Interviewer: The target is a secreted protein from Gammaproteobacteria: MHKLFLLKSIAILLVFSPQSYAHFPLMNCYYEEANVTCQAGYSDGSSAIDYVVKMYDYEDNLIAKATTDKASKATFSHPNQDFYLIFDAGHESPVEVDIVEIKKR

The starting antibody Fv is: VH: EVQLVQSGAEVKKPGASVKVSCKASGYTFREHIMHWVRQAPGQGLEWIGGIIPRNGRTKYRRKFQGRVTMTADTSTSTVYMELSSLRSEDTAVYYCTRQGKIENGMPLDYWGQGTLVTVSS VL: DVQVTQSPSSLSASVGDRVTITCRSSQSLLYLLGLNYLSWYLHKPGKAPQLLIYGASNRASGVPDRFSGSGSGTDFTLTISSLQPEDFATYYCLQTVQFPYTFGQGTKVEIK

Modelled complex:
């Protein structure tokens, strides 16, 4: 049982659902040579397959899209400009990754 | 012409807080990440943290985590740094500085004039 | 964290001398676009730091030709080919590959 579910103990007789508390969209991005790869998913470890990840420049123009594969990865060629990446799962606030959050792998 | 203009010098007692402002002009404010760097007397330059003006997200050097808060106001093109629980070793000149473009290797390309913060009993 | 180590800590030189300052990183600074995320700064007392070199080897706008940067990966050098009176200052390297951004300890260049 996970540490995140003990906020209020009043409901000892109530069954809580861990799924309700542990399902947020997440994305981590990294680079290798000429590519930026983003692994999308959810906080409970579930996959984000077949989702479009969008890349914008700093003027908010859409400059690229990539669809997550069976490994929940979307890969971009690196643009020669500043950019940020958006994963929008549709029912939560979109996940944003900026250049300074992309790590060398 | 890019300019970063900081608020004036501050004198504080230990345990107080200070809030320094940095007003940017001469470029599109949201297009550049902003950083704060300090220099204590006899010491080198020390990065404190940075802020993404577009969304307000921040990253701080670990030693400042829990004592520093950076904010950005896009309507006035101004960033702020607040440092709390001040100690004598926080006496320093504090600079705001702009991050340059990724195609240039993200240098700190423009700097404010600096704000002296003195912490003394 | 990425550590950057600068040497020497200080030096004395005369106008006209060639000055060489080194910066060594604990990790490669090659990052996105195949660039080195290392920059060099000049800092005088009472003034803001000034960018001299970006991307390891490119002079910033208005920086005289006597300043040059070289190196890649982990080893970098700032060279002043013929020192001028206005060049007496403290010099810093900075890595911007990842947070926390880290400066070298600085090199104070003093008049002999």
């Amino acid at each position: 049982m996970h540490k995140l579910f003990l906020l209020k103990s009043i409901a000892i007789l109530l069954v809580f659902s861990p799924q309700s508390y542990a399902h947020f969209p997440l994305m981590n991005c990294y680079y290798e040579e000429a590519n930026v790869t983003c692994q999308a998913g959810y906080s409970d470890g579930s996959s984000a397959i077949d989702y479009v990840v969008k890349m914008y420049d700093y003027e908010d123009n859409l400059i690229a899209k990539a669809t997550t594969d069976k490994a929940s990865k979307a890969t971009f060629s690196h643009p020669n400009q500043d950019f940020y990446l958006i994963f929008d799962a549709g029912h939560e606030s979109p996940v944003e990754v900026d250049i300074v959050e992309i790590k060398k792998r | 012409e890019v300019q970063l203009v900081q608020s004036g010098a501050e004198v504080k007692k230990p345990g107080a807080s200070v809030k320094v402002s940095c007003k940017a002009s001469g470029y599109t404010f949201r297009e550049h990440i902003m950083h704060w760097v300090r220099q204590a007397p006899g010491q080198g330059l020390e990065w404190i943290g940075g802020i993404i003006p577009r969304n307000g997200r921040t990253k701080y050097r670990r030693k400042f985590q829990g004592r520093v808060t950076m904010t950005a106001d896009t309507s006035t093109s101004t960033v702020y740094m607040e440092l709390s629980s001040l100690r004598s070793e926080d006496t320093a000149v504090y600079y705001c500085t702009r991050q340059g473009k990724i195609e240039n290797g993200m240098p700190l390309d423009y700097w404010g004039q600096g704000t002296l913060v003195t912490v003394s009993s | 964290d990425v550590q950057v180590t600068q040497s020497p800590s200080s030096l004395s030189a005369s106008v006209g001398d060639r000055v060489t300052i080194t910066c060594r990183s604990s990790q490669s600074l090659l990052y996105l676009l195949g660039l080195n995320y290392l920059s060099w700064y000049l800092h005088k007392p009472g003034k803001a730091p000034q960018l001299l070199i970006y991307g390891a080897s490119n002079r910033a706008s208005g920086v005289p030709d006597r300043f040059s940067g070289s190196g890649s990966g982990t080893d970098f050098t700032l060279t002043i080919s013929s020192l001028q009176p206005e060049d007496f200052a403290t010099y810093y390297c900075l890595q911007t590959v990842q947070f926390p951004y880290t400066f070298g300890q600085g090199t104070k260049v003093e008049i002999k």

Designer: Every structure and effect on binding discussed here is a computed prediction, not a measurement.

Interviewer: I mark the antibody's heavy and light chains H: and L:, leave target residues unprefixed, and number each chain sequentially. How does H:E31D with L:Y31L fare?

Designer: H:E31 in CDR-H1 rests against Y58, close to the like-charged E59, while L:Y31 in CDR-L1 lies against the target's Y31. The mutant ranks far worse than the start. It has no reliable pose, so contacts cannot explain the drop.

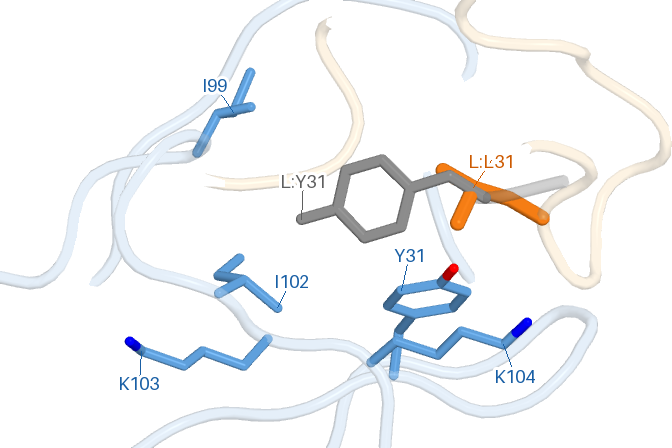
L:Y31L is overlaid on the earlier pose near target Y31 and K104, with the old side chain gray, the new one orange and target residues blue. Throughout, dashed lines are the polar contacts of just the one model drawn; the description keeps to bonds found in a majority of the models.

Interviewer: What about L:Y31I alone?

Designer: This replaces the same ring beside the target's Y31, and it ranks worse. The pose is again uncertain, but a branched aliphatic side chain may be a poor substitute for a flat aromatic surface.

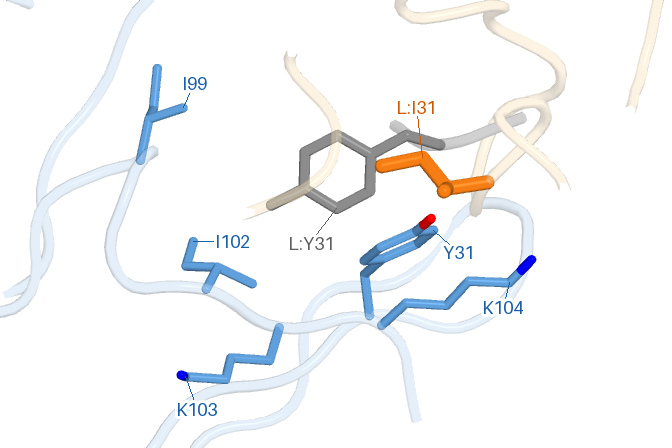
L:Y31I is overlaid on the earlier pose near target Y31, I99 and K104.

Interviewer: And H:R54G with H:R57N, in CDR-H2?

Designer: H:R54 leans on Y84 and forms salt bridges with E96 and D98. H:R57 pairs with E101 and hydrogen-bonds to the E96 backbone. Replacing both is predicted to be strongly deleterious. No dependable pose emerges, plausibly because this acidic patch loses two positive partners.

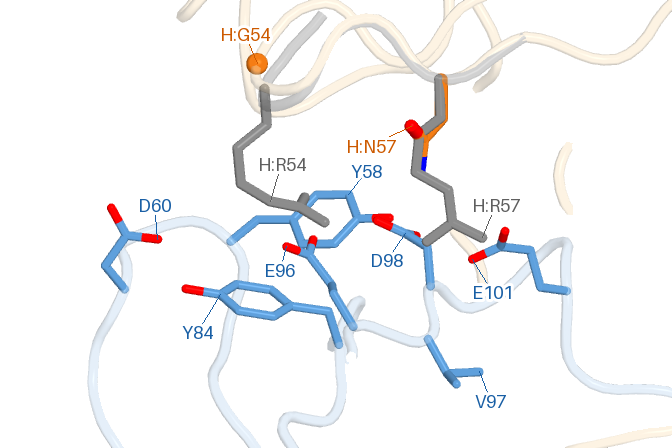
H:R54G and H:R57N are overlaid on the earlier pose by Y84, E96, D98 and E101.

Interviewer: What does H:E31D do by itself?

Designer: Shortening the glutamate next to Y58 and E59 ranks far worse, so this edit needs no partner to do damage. The model cannot place the mutant reliably. Aspartate may give up packing against Y58 while keeping the unfavorable charge.

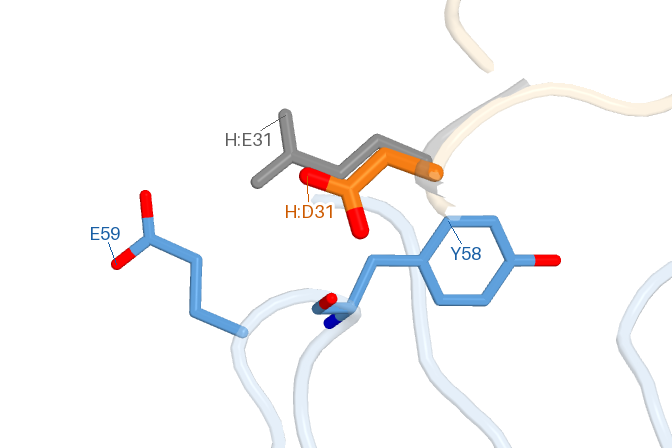
H:E31D is overlaid on the earlier pose beside Y58 and E59.

Interviewer: How about L:Y101M, in CDR-L3?

Designer: The tyrosine only grazes V100. Its replacement is predicted to be strongly deleterious and leaves the pose unresolved. So faint a contact doesn't explain that, although the ring might support the neighboring loops.

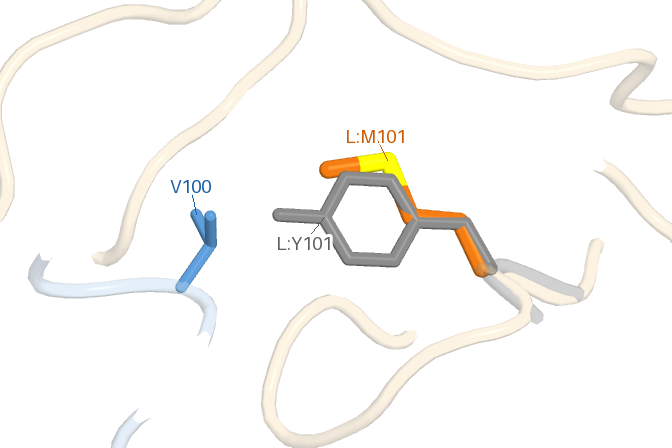
L:Y101M is overlaid on the earlier pose near V100.

Interviewer: What happens with H:E31R and H:M106F?

Designer: H:E31 sits by Y58 and E59, and H:M106 in CDR-H3 just brushes V100. This mutant ranks better and becomes the current lead. H:R31 lies against Y58 and E59 and hydrogen-bonds to the Y58 backbone, while H:F106 covers I99 and V100. Relief of charge repulsion, fuller hydrophobic packing or both could be responsible.

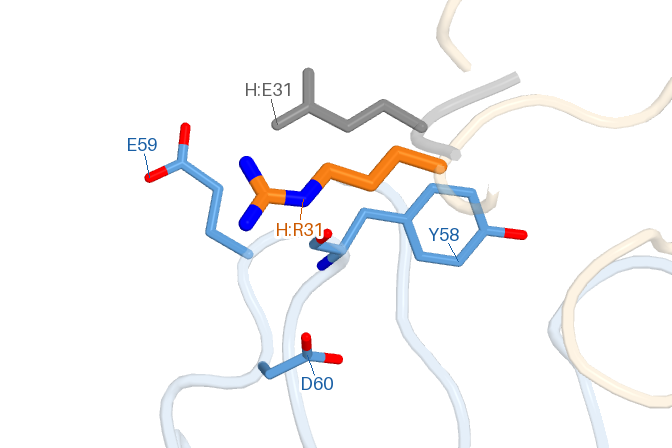
H:E31R is shown with Y58, E59 and D60.

Interviewer: Suppose L:Q98E is added to that.

Designer: This CDR-L3 glutamine has only a glancing contact with K104. The edit is predicted to be beneficial and joins the current lead. Glutamate hardly reaches K104 either, so the contacts show no cause, though longer-range attraction to the lysine is possible.

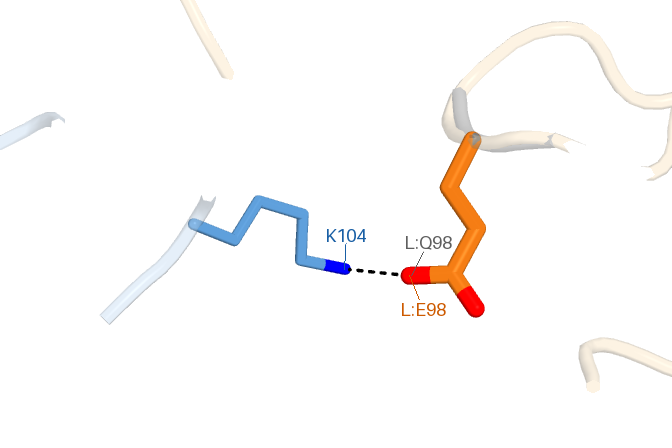
L:Q98E is shown near K104.

Interviewer: And L:Y31E together with L:E98Y?

Designer: In the current lead, L:Y31 rests on K104, which L:E98 skims. The pair ranks far worse. L:E31 still meets K104 and hydrogen-bonds to its backbone, and L:Y98 contacts K103, but CDR-H2 loses packing against E96 and E101. Removing the ring at L:31 may unsettle the wider fit, though the edits cannot be separated.

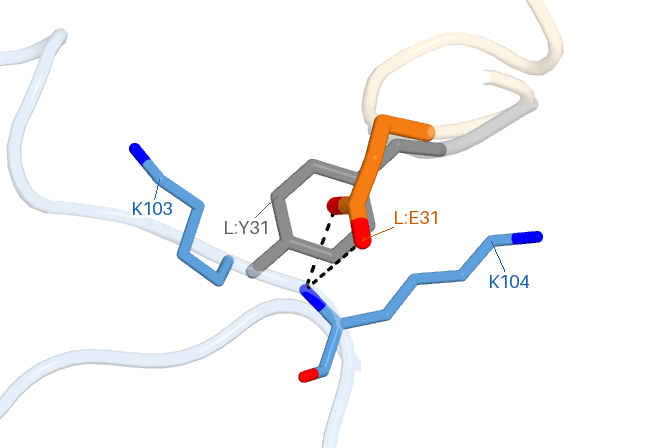
L:Y31E is shown by K103 and K104, with the old binder overlaid on the new pose.

Interviewer: What comes of H:E103K with L:L32V?

Designer: H:E103 in CDR-H3 lies near another acid, D82, and L:L32 touches the target's Y31 and H78. The mutant ranks better, so both edits carry forward. H:K103 only brushes N80, and L:V32 keeps both of leucine's partners. Nearby, L:Y31 regains the target's Y31 and hydrogen-bonds to the K104 backbone. Removing repulsion with D82 may help, as may a resettled CDR-L1.

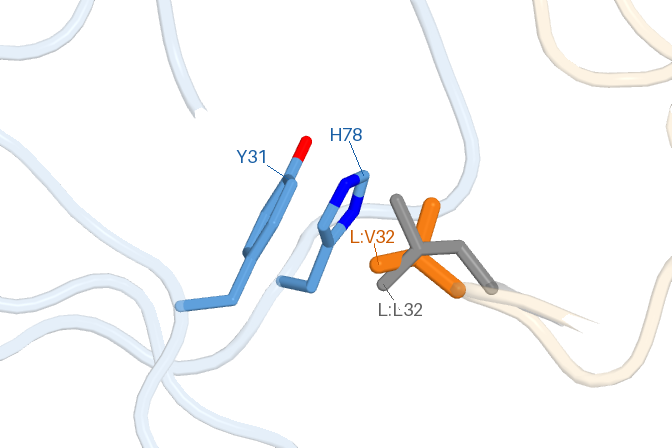
L:L32V is shown with target Y31 and H78.

Interviewer: How does H:R31N with H:N55T compare?

Designer: H:R31 now has a salt bridge to E59 besides its packing and its bond to the Y58 backbone. H:N55 in CDR-H2 touches and hydrogen-bonds to E96. The combination is predicted to be neutral, and the current lead stays. H:N31 keeps contact with Y58 and H:T55 with E96, but their polar bonds go, as does the one from L:Y31 to K104. Those bonds appear dispensable here.

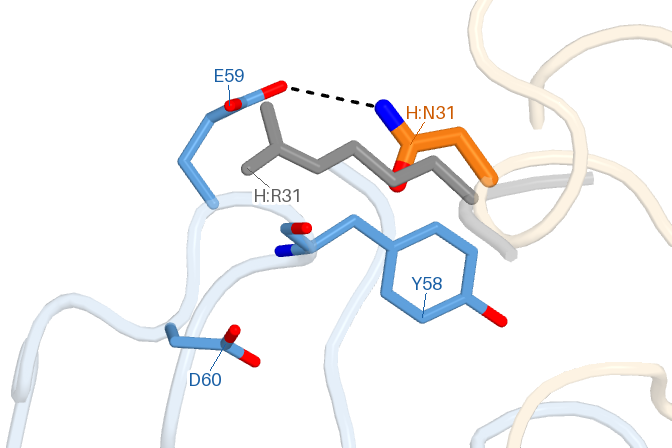
H:R31N is shown with Y58, E59 and D60.

Interviewer: And H:R31V with H:N55K, at the same positions?

Designer: Again the arginine starts out engaging Y58 and E59, and the asparagine E96. This mutant ranks far worse. H:V31 touches only Y58, H:K55 bonds to the E96 backbone and pairs with E101, and L:V32 loses H78. The lysine may compete with H:R57 for the same partners, or valine may suit this acidic edge poorly.

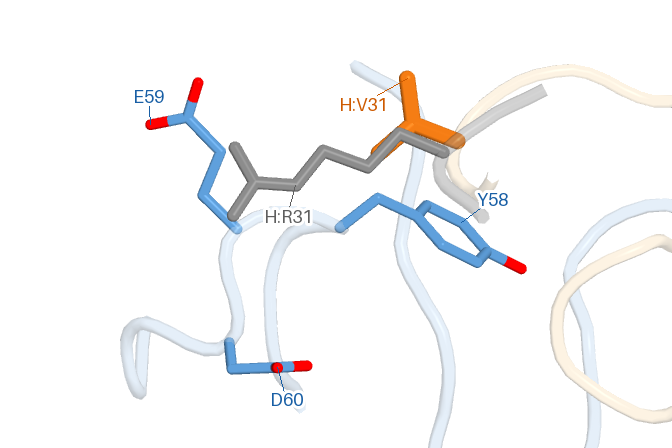
H:R31V is shown beside Y58, E59 and D60.

Interviewer: What about L:Y31F and L:V97S?

Designer: L:Y31 contacts the target's Y31 and K104 and bonds to the K104 backbone, whereas L:V97 in CDR-L3 has no consistent partner. The pair is predicted to be beneficial and enters the current lead. L:F31 keeps both packing contacts, L:S97 hydrogen-bonds to K104, and L:E98 gains a salt bridge to it. The ring seems to matter more than its hydroxyl, and the lysine probably benefits from more polar surroundings.

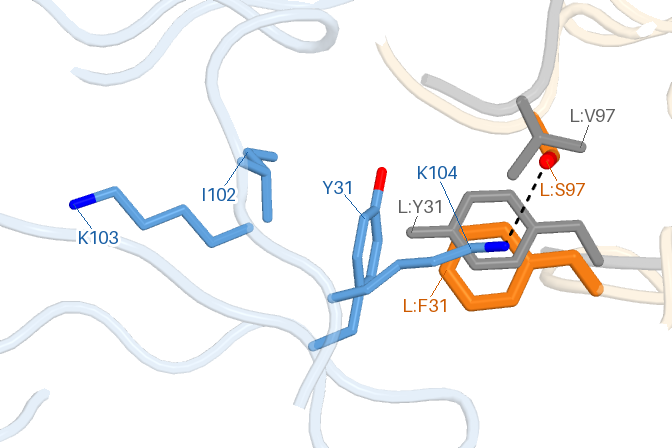
L:Y31F and L:V97S are shown with target Y31, I102, K103 and K104.

Interviewer: Where does H:F106R with L:E98Q land?

Designer: H:F106 sits on I99 and V100, and L:E98 pairs with K104. Changing them ranks far worse. H:R106 merely skims the target's Y31 and I99, and L:Q98 touches K104 without a salt bridge. CDR-H2 picks up other contacts, but H:R31 loses packing against Y58, H:I33 against V100 and H:I52 against E101. A charge on the hydrophobic patch and the missing ion pair may both contribute.

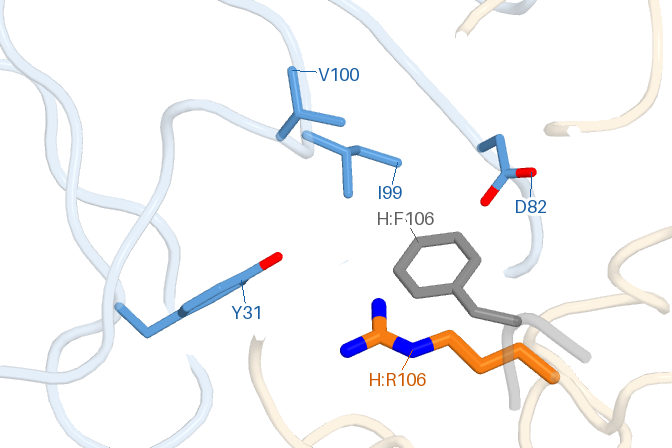
H:F106R is shown with target Y31, D82, I99 and V100.

Interviewer: How do H:R57K and L:F99Y fare?

Designer: H:R57 holds the E96 backbone and pairs with E101, while L:F99 in CDR-L3 presses on V100. The prediction is strongly deleterious. H:K57 keeps those interactions and adds a salt bridge to D98, and L:Y99 still meets V100. H:I52 loses E101, but the contacts don't account for so large a fall.

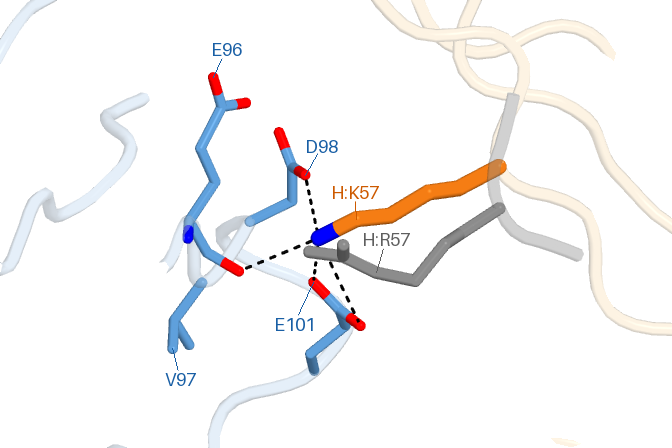
H:R57K is shown with E96, V97, D98 and E101.

Interviewer: And H:R57H with L:S97R?

Designer: These replace the arginine spanning E96 and E101 and the serine bonded to K104. The mutant ranks worse. H:H57 touches and hydrogen-bonds to E101 without a salt bridge, L:R97 scarcely reaches K104, and L:E98 loses its bridge to that lysine. Weaker charge pairing on both chains is a plausible reason.

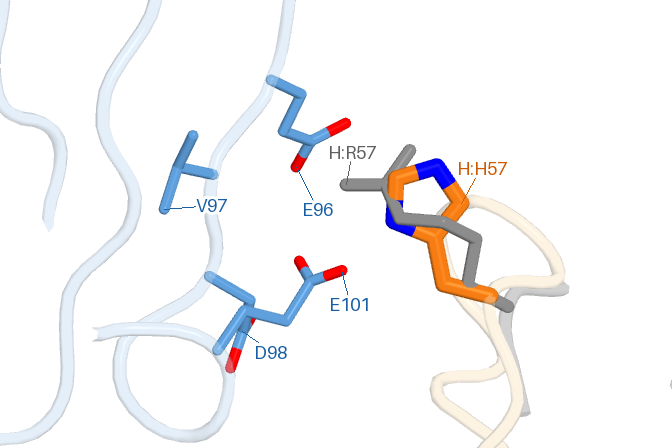
H:R57H is shown beside E96, D98 and E101.

Interviewer: What do L:F31I and L:L33N do?

Designer: In CDR-L1, L:F31 lies against the target's Y31 and K104, and L:L33 against H78 and N80. Together the edits rank far worse. L:N33 hydrogen-bonds to N80 and L:V32 picks up A34, but L:I31 makes no lasting contact and the salt bridge from L:E98 to K104 disappears. That fits a need for the ring at L:31, though losing the leucine may also count.

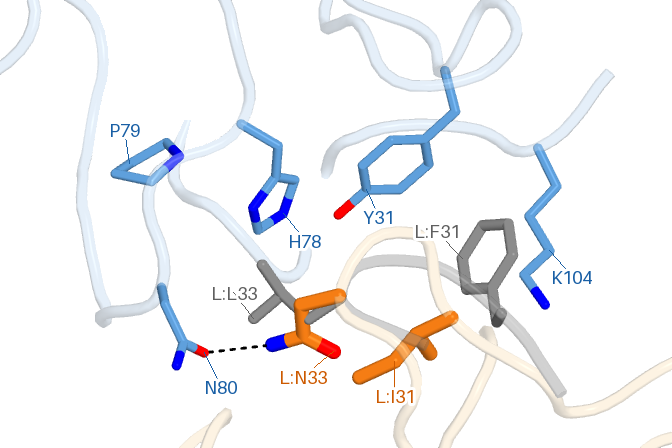
L:F31I and L:L33N are shown with target Y31, H78, N80 and K104.

Interviewer: Which design ranks best overall?

Designer: The current lead, carrying H:E31R, H:E103K, H:M106F, L:Y31F, L:L32V, L:V97S and L:Q98E. It ranks far better than the start, and its interface is predicted with confidence. Its sequence is: VH: EVQLVQSGAEVKKPGASVKVSCKASGYTFRRHIMHWVRQAPGQGLEWIGGIIPRNGRTKYRRKFQGRVTMTADTSTSTVYMELSSLRSEDTAVYYCTRQGKIKNGFPLDYWGQGTLVTVSS VL: DVQVTQSPSSLSASVGDRVTITCRSSQSLLFVLGLNYLSWYLHKPGKAPQLLIYGASNRASGVPDRFSGSGSGTDFTLTISSLQPEDFATYYCLQTSEFPYTFGQGTKVEIK

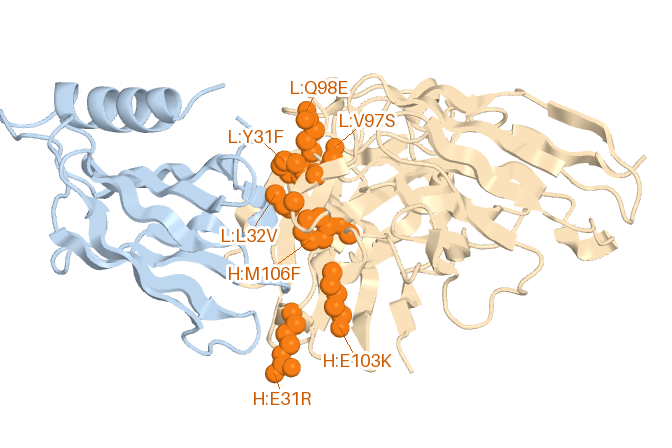
The whole final complex is shown with the target pale blue, the binder pale orange and the side chains that differ from the start as orange spheres.

Interviewer: So what does this target want from a binder?

Designer: The predictions favor a hydrophobic center flanked by matched charges. H:I33, H:I52, H:F106 and L:F99 gather around V100, while H:I102 and H:F106 cover I99. Arginines at H:54 and H:57 meet E96, D98 and E101, and H:R30 pairs with D60. Near E59, arginine or asparagine at H:31 appears acceptable, and the best design has no acid at H:103, near D82.

On the light chain, they favor an aromatic ring at L:31, aliphatic residues against H78, and serine at L:97 with glutamate at L:98 around K104.

Single edits argue against aspartate at H:31, isoleucine at L:31 and methionine at L:101. Paired edits suggest, less certainly, avoiding a charge at H:106, lysine at H:55 and replacement of the CDR-H2 arginines. An extra hydrogen bond or salt bridge does not by itself promise better predicted binding.